# Side-chain substitutions in a minibinder against an *Enterocloster* recombinase family protein

The binder covers a largely helical surface of its target, a recombinase family protein from *Enterocloster*. Aliphatic side chains and tyrosines make up much of this surface, interspersed with polar and positively charged residues. The binder, 64 residues long, meets it with three helices and the loop joining the first two.

Target sequence: MDKEYGYCRISTGKQNIERQVRNILAAYPSAIIVKEIFTGTKFQGRKELDKILSKIQTRDTIIFDSVSRMSRNAEEGFSLYEELFTKGVNLVFLKEPHINTDTYRKAIESKLQIAFDSGDIATDELMRSIIEALNKYIMRLAKKQIQLAFDQAEKEVSDLRQRTREGIETASITRF

Starting binder sequence: SKEDMELIEGVDNYKDLAEMQIVFEEIQKRNGVSEKDIEIFRKEMKRLIAHEREMKKNAGLLNQ

The two are predicted to dock like this:
């Protein structure tokens, strides 16, 4: 039976993880919720996620509230995304549904494959090569989208720090 | 042919799916793929191109 795991990770505050749980269960009411507690900078592991990954099978699904709950950075995120996509695991990101693996897998594997299964061996081999190339290109798009999501989050933090620093500098000048 | 396979496998050389569609369509013509099958390919590529454009549009909105 295909299993659905909802992975939730605390980075701050208990209210944040309960929001993740509510969001996942609203979309996937039968999901098995798995909670990861990360109690600060000294615990770097992903013990609960690794437990899921050790038993995850083809056609199973992992649901995250956002791509930022799957990994600490874009490089780790894409590495895991590509691994699980290749394994046939469905990845769902509630806040970035445009990178859900099912969107790409169904479009490429089911519709183009059916359209080009002609019975002529040479034509079918050519079409399979074309489908593989499209799949590879789509992985490149997914990588870019994951990097953009992390870069946008980093830019928002950087802009906030910049505005805070500028406010401090202006206040200092005004005092003198 | 080897030349055609190199063009198909060199996905990093393409800017977007629209560029790939043009090249891959021509390869199909050269290799005797029927016009019916080429039209099916063209139709499905239009859908994928529209999806790529929507993804890039969303990325542009996030970057603004």
């Amino acid at each position: 039976m295909d299993k659905e795991y909802g992975y939730c990770r605390i980075s701050t505050g208990k209210q944040n993880i309960e929001r993740q749980v509510r969001n996942i269960l609203a979309a996937y009411p039968s999901a098995i919720i798995v909670k990861e507690i990360f109690t600060g900078t000294k615990f770097q592991g992903r013990k609960e996620l690794d437990k899921i990954l050790s038993k995850i099978q083809t056609r199973d699904t992992i649901i995250f509230d956002s791509v930022s709950r799957m990994s600490r950075n874009a490089e780790e995120g894409f590495s895991l995304y590509e691994e699980l996509f290749t394994k046939g695991v469905n990845l769902v990101f509630l806040k970035e549904p445009h990178i859900n693996t099912d969107t790409y897998r169904k479009a490429i594997e089911s519709k183009l494959q059916i359209a080009f299964d002609s019975g002529d061996i040479a034509t079918d081999e050519l079409m399979r090569s074309i489908i593989e190339a499209l799949n590879k290109y789509i992985m490149r798009l997914a990588k870019k989208q994951i990097q953009l999501a992390f870069d946008q989050a980093e830019k928002e933090v950087s802009d906030l720090r910049q505005r805070t620093r500028e406010g401090i500098e202006t206040a200092s000048i005004t005092r003198f | 042919s080897k030349e055609d396979m190199e063009l198909i496998e060199g996905v990093d050389n393409y800017k977007d799916l629209a560029e790939m569609q043009i090249v891959f369509e021509e390869i199909q013509k050269r290799n005797g793929v029927s016009e019916k099958d080429i039209e099916i390919f063209r139709k499905e590529m239009k859908r994928l191109i529209a999806h790529e454009r929507e993804m890039k549009k969303n990325a542009g909105l996030l970057n603004q």

All structures and outcomes here are computed rather than measured, and real binding may differ. Each step makes one substitution in the binder and compares the result with the parent sequence, the best design up to that point.

## Step 1: p.Asp37Ser

Asp37, in the binder's third helix, only grazes target Ala115 and Phe116. Replacing it with serine brings a large predicted loss. The variant cannot be placed reliably on the target, and the sparse contacts of the aspartate do not explain why.

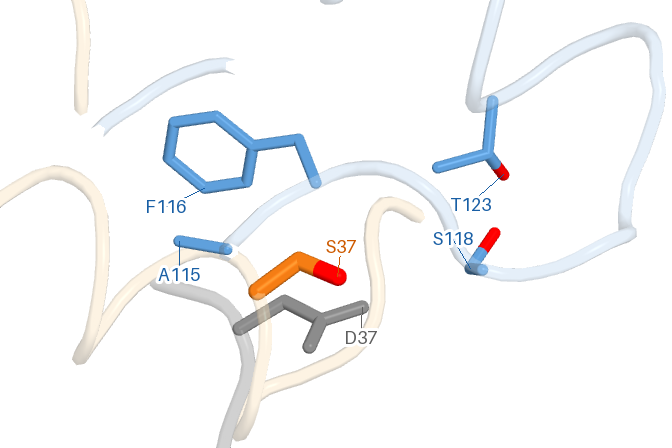
p.Asp37Ser overlaid on the parent pose near target Ala115 and Phe116, with the old side chain gray, the new one orange and target residues blue. Here and below, any dashes link polar atoms that lie close in one sampled model; the text follows the consensus of the predictions, so the two can differ.

## Step 2: p.Asp12Trp

Tryptophan replaces Asp12, a binder loop residue that forms a salt bridge with target Arg140. The prediction is essentially unchanged, and the parent sequence stays. The indole rests against target Tyr137 and Arg140, while binder Val11 loses contact with target Lys136. The new packing may roughly repay the lost charge pairing.

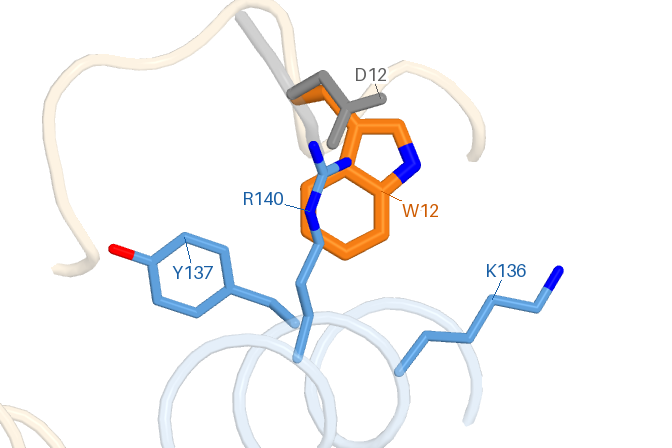
p.Asp12Trp with target Lys136, Tyr137 and Arg140.

## Step 3: p.Leu48Lys

Leu48 of the binder's third helix lies against target Ile108. Lysine here yields neither a predicted gain nor a loss, and is not kept. It packs against target Ser110 and Leu112 and hydrogen-bonds to the Ser110 backbone. Its methylene chain probably replaces some of the leucine's nonpolar surface while its amine finds a polar partner.

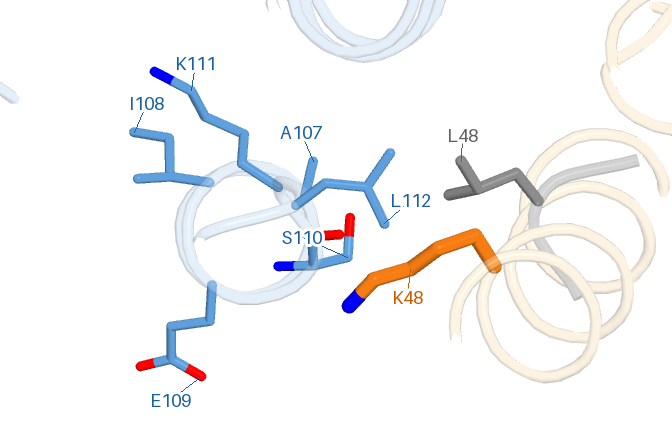
p.Leu48Lys with target Ile108, Ser110 and Leu112.

## Step 4: p.His51Phe

Binder His51, a turn further along, contacts target Thr103 and Tyr104. Its replacement by phenylalanine produces a predicted gain and is carried forward. The new ring meets target Ala107 and Ile138; binder Met55 also gains a backbone hydrogen bond with target Gln145, and binder Leu61 reaches target Leu148. Phenylalanine may avoid the cost of partly burying a polar imidazole that has no hydrogen bond to the target.

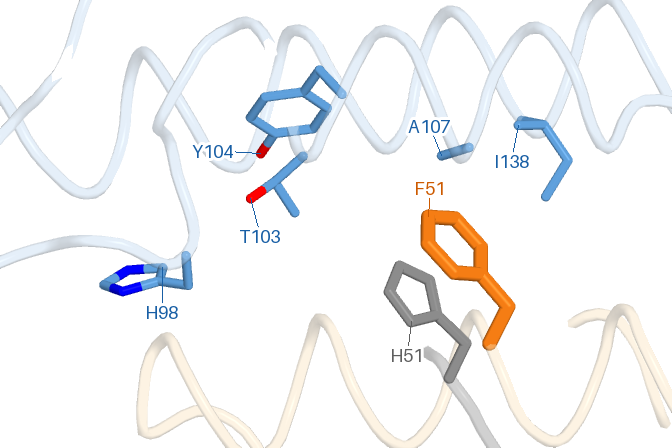
p.His51Phe with target Thr103, Tyr104, Ala107 and Ile138.

## Step 5: p.Glu52Pro

Proline takes the place of binder Glu52, which hydrogen-bonds to target Tyr137 and lies against both that ring and target Leu141. A predicted loss follows, so glutamate stays. Proline makes no lasting contact, and the links just gained to target Gln145 and Leu148 disappear. Lacking an amide hydrogen, it probably also disturbs the third helix.

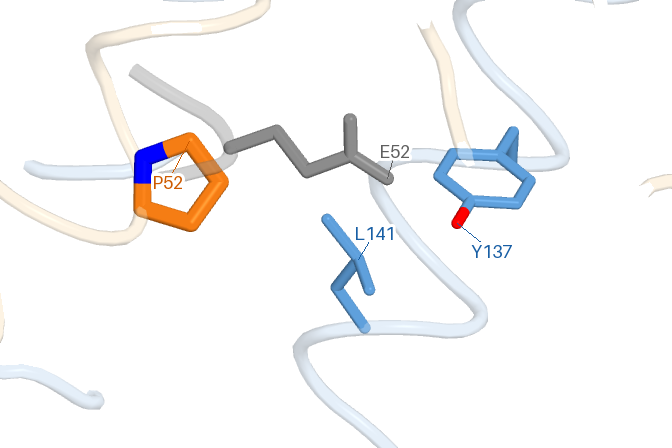
p.Glu52Pro with target Tyr137 and Leu141.

## Step 6: p.Met45Leu

Met45, in the binder's third helix, touches target Leu134. With leucine, the prediction stays level and the parent sequence is retained. Leucine preserves the same contact, while others are made and broken elsewhere, suggesting that either medium-sized hydrophobic side chain serves.

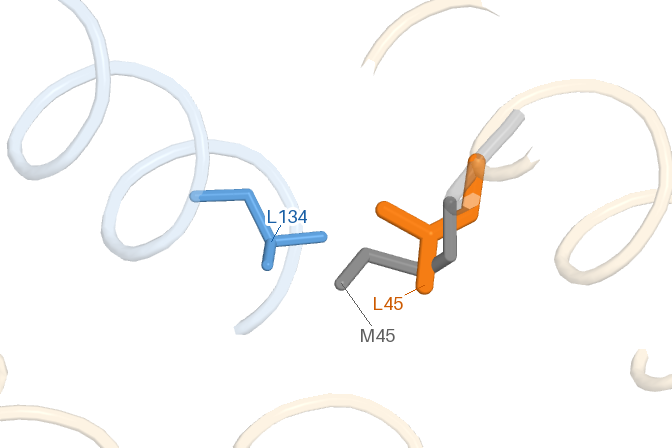
p.Met45Leu with target Leu134.

## Step 7: p.Asp16Ile

Asp16, in the loop before the binder's second helix, has only marginal contact with target Tyr137. Isoleucine causes a large predicted loss and is discarded. No dependable binding arrangement emerges. Direct contacts offer little explanation, but aspartate often caps the start of a helix, a role that isoleucine could not fill.

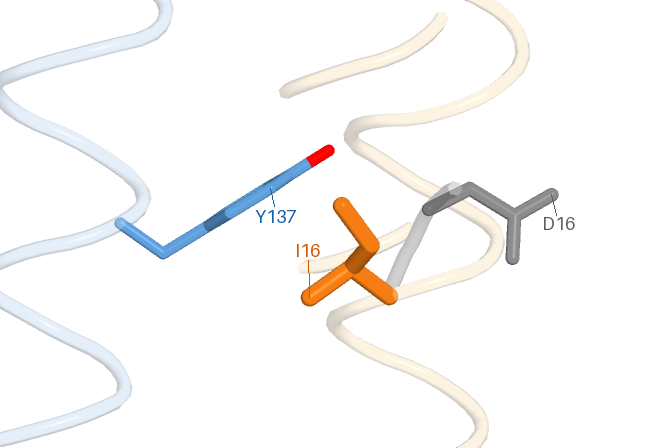
p.Asp16Ile overlaid on the parent pose beside target Tyr137.

## Step 8: p.Met5Phe

In the binder's first helix, Met5, which now just brushes target Ser129, becomes phenylalanine. The predicted effect is neutral, and methionine remains. The ring packs against target Leu126 and Ser129, but binder Met55 loses its contact with target Tyr104 and its hydrogen bond to target Gln145. These changes may cancel out.

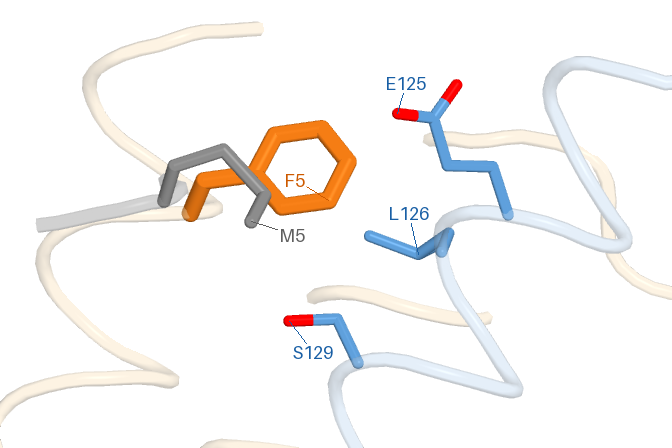
p.Met5Phe with target Glu125, Leu126 and Ser129.

## Step 9: p.Asp16Phe

Binder Asp16, at the fringe of target Tyr137, is now exchanged for phenylalanine. The result is a large predicted loss, and aspartate is kept. Again the model finds no convincing placement. Two differently shaped hydrophobic residues behave alike, which suggests that the loop depends on the aspartate's polarity or backbone preferences.

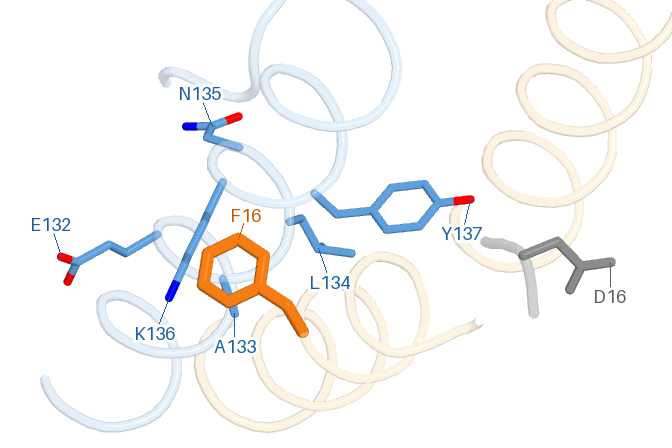
p.Asp16Phe overlaid on the parent pose beside target residues Glu132 to Tyr137.

## Step 10: p.Phe51Ser

Serine replaces binder Phe51, removing the ring that lies against target Ala107 and Ile138. Little changes in the prediction, so phenylalanine stays. Ser51 hydrogen-bonds to target Ser110, while binder Leu48 and Met55 both reach target Ile138, and Met55 also meets target Ala107. The neighbours appear to cover for the missing ring, so aromaticity seems dispensable.

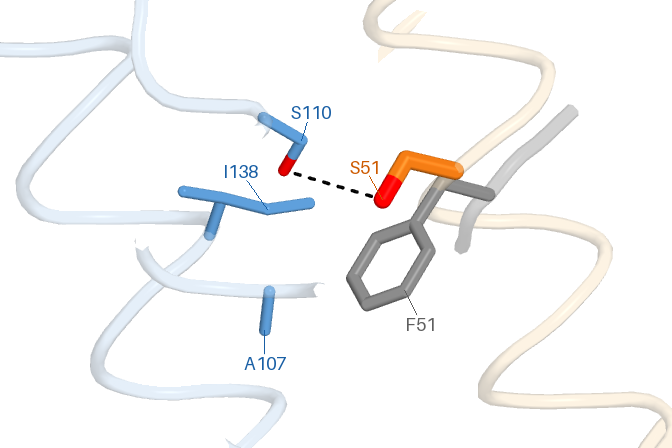
p.Phe51Ser with target Ala107, Ser110 and Ile138.

## Step 11: p.Ile8Trp

Ile8 of the binder's first helix sits against target Ser129 and Ile130. Tryptophan makes no appreciable predicted difference and is not adopted. It contacts target Ala133 instead, and binder Val11 loses that partner. The added bulk seems to redistribute packing without improving it.

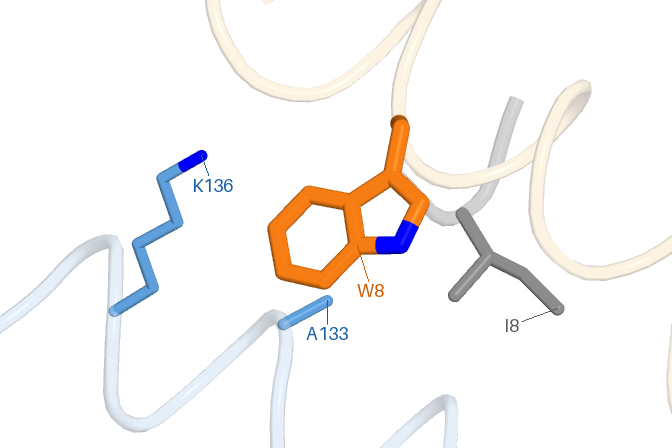
p.Ile8Trp with target Ala133 and Lys136, the parent binder overlaid on the variant's pose.

## Step 12: p.Ala59Ser

Near the end of the binder's third helix, Ala59 lightly touches target His98, Gln145 and Leu148. Serine gives a predicted gain and enters the parent sequence alongside Phe51. Its own contacts remain just as faint and do not explain the result. Elsewhere, binder Glu44 gains a hydrogen bond to target Ser110 and binder Leu48 meets target Ala107, so the helix may be seated better.

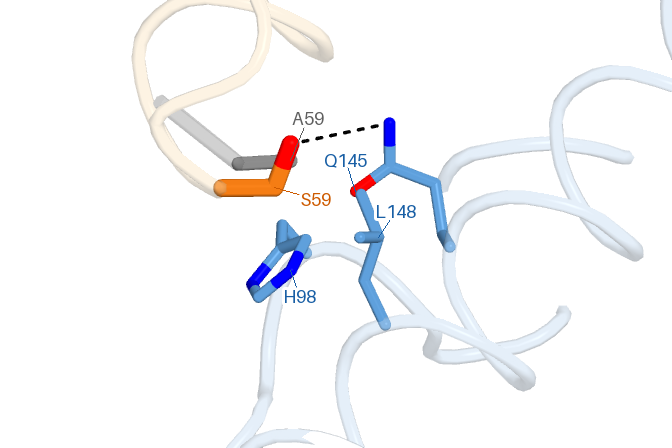
p.Ala59Ser with target His98, Gln145 and Leu148.

## Step 13: p.Ser59Val

Binder Ser59, in glancing contact with those same three target residues, next becomes valine. This registers as a predicted loss, and serine is retained. Valine packs against target His98 and Gln145, but hydrogen bonds from binder Glu44 to target Ser110 and from binder Arg47 to the target Ala107 backbone are lost. Binder Asp37 also approaches the like-charged target Asp124. The branched side chain may buy local packing by shifting the helix.

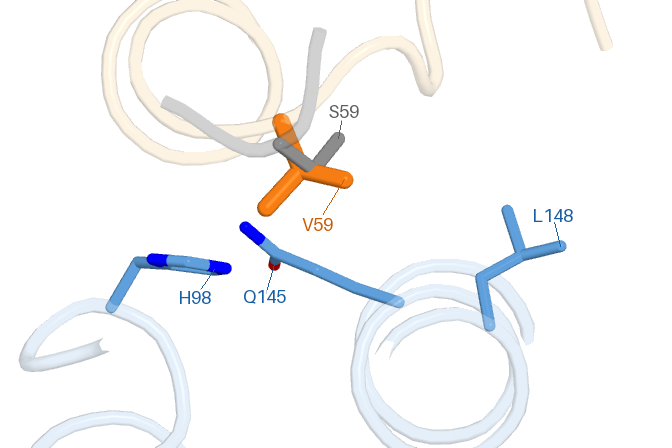
p.Ser59Val with target His98, Gln145 and Leu148.

## Step 14: p.Phe51Tyr

Binder Phe51 now contacts target Thr103, Tyr104, Ala107 and Ile138. Adding a hydroxyl to make tyrosine leads to a predicted loss, leaving the parent sequence in place. Tyr51 packs against target Ala107, Ser110 and Ile138 and hydrogen-bonds to the Ala107 backbone. Meanwhile binder Glu44, Arg47 and Leu48 lose their interactions with target Ser110 or Ala107. Unlike that of serine, a hydroxyl on a long, rigid ring may displace its neighbours from their partners.

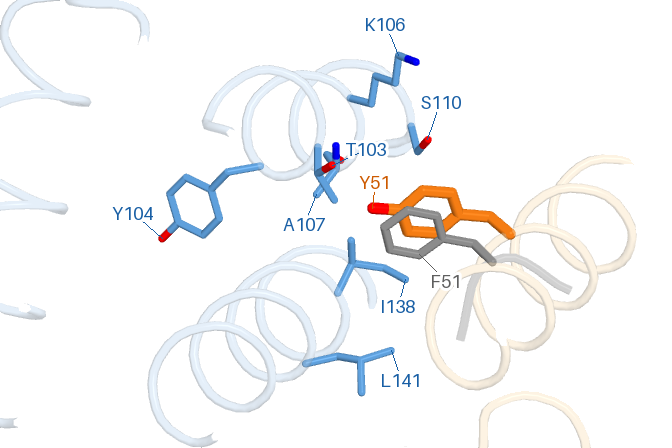
p.Phe51Tyr with target Thr103, Tyr104, Ala107, Ser110 and Ile138.

## Step 15: p.Phe24Leu

Phe24, in the binder's second helix, spans target Ile130, Ala133 and Leu134. Leucine incurs a predicted loss and is not carried forward. It keeps two of these partners but misses Ala133. Although binder Met20 picks up that contact, the broad ring probably covers this hydrophobic patch more effectively.

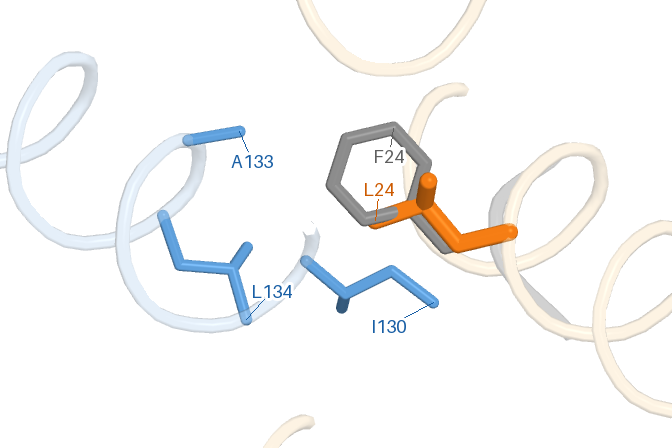
p.Phe24Leu with target Ile130, Ala133 and Leu134.

## Step 16: p.Asp12Glu

Glutamate lengthens binder Asp12, the salt-bridge partner of target Arg140, by one methylene. The prediction holds steady, and aspartate remains. Glu12 only skims the arginine. Together with the tryptophan result, this suggests that the salt bridge is not essential.

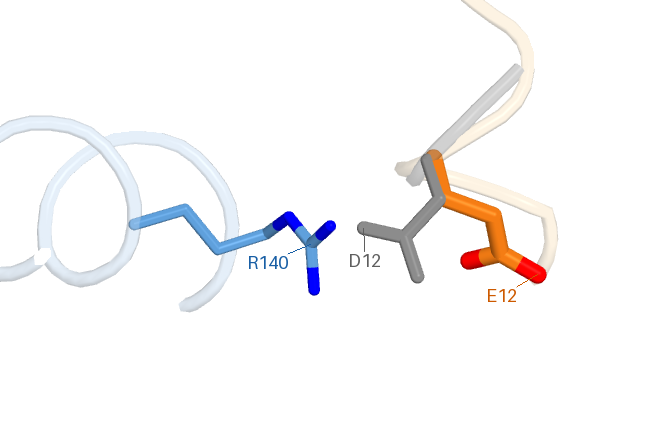
p.Asp12Glu with target Arg140.

## The design with p.His51Phe/p.Ala59Ser

The best design carries p.His51Phe/p.Ala59Ser. It shows a large predicted gain over the starting sequence, and its interface is modelled with confidence.

Final binder sequence: SKEDMELIEGVDNYKDLAEMQIVFEEIQKRNGVSEKDIEIFRKEMKRLIAFEREMKKNSGLLNQ

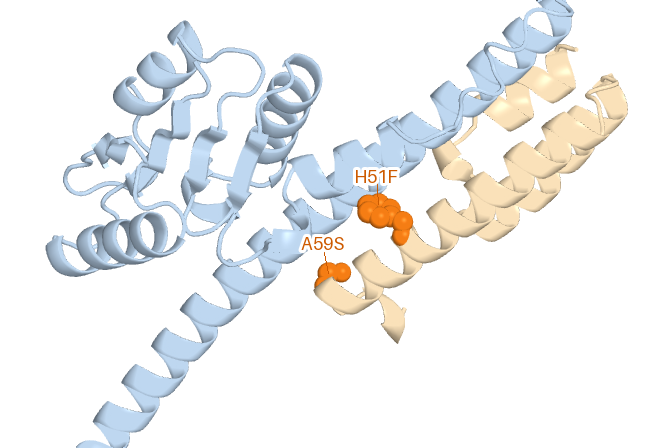
The whole final complex, with the target pale blue, the binder pale orange and the side chains of p.His51Phe/p.Ala59Ser as orange spheres.

## What the target favors in a binder

The predictions favor hydrophobic coverage of the target's helices. Binder Phe24 does better than leucine over target Ile130, Ala133 and Leu134, while methionine or leucine serves at binder position 45. At binder position 51, facing target Ala107 and Ile138, phenylalanine outperforms histidine and tyrosine, although serine matches it, apparently helped by repacking neighbours. Binder Leu17 and Met20 cover target Tyr137, and binder Met55 covers target His98, Thr103 and Tyr104, but these positions are untested.

Among the binder's polar residues, the predictions favor Glu52, hydrogen-bonded to target Tyr137, over proline, and Ser59 over alanine or valine. The hydrogen bond from binder Glu44 to target Ser110 appears with one gain and vanishes in three losses, so it may be worth preserving. Binder positions 5, 8, 12 and 48 tolerate the substitutions tried, without benefit.

Most strongly, the predictions disfavor hydrophobic replacements for binder Asp16 and serine in place of binder Asp37. Both aspartates hardly meet the target, yet replacing them gives the largest predicted losses, so sparse contact alone does not mark a position as free to change.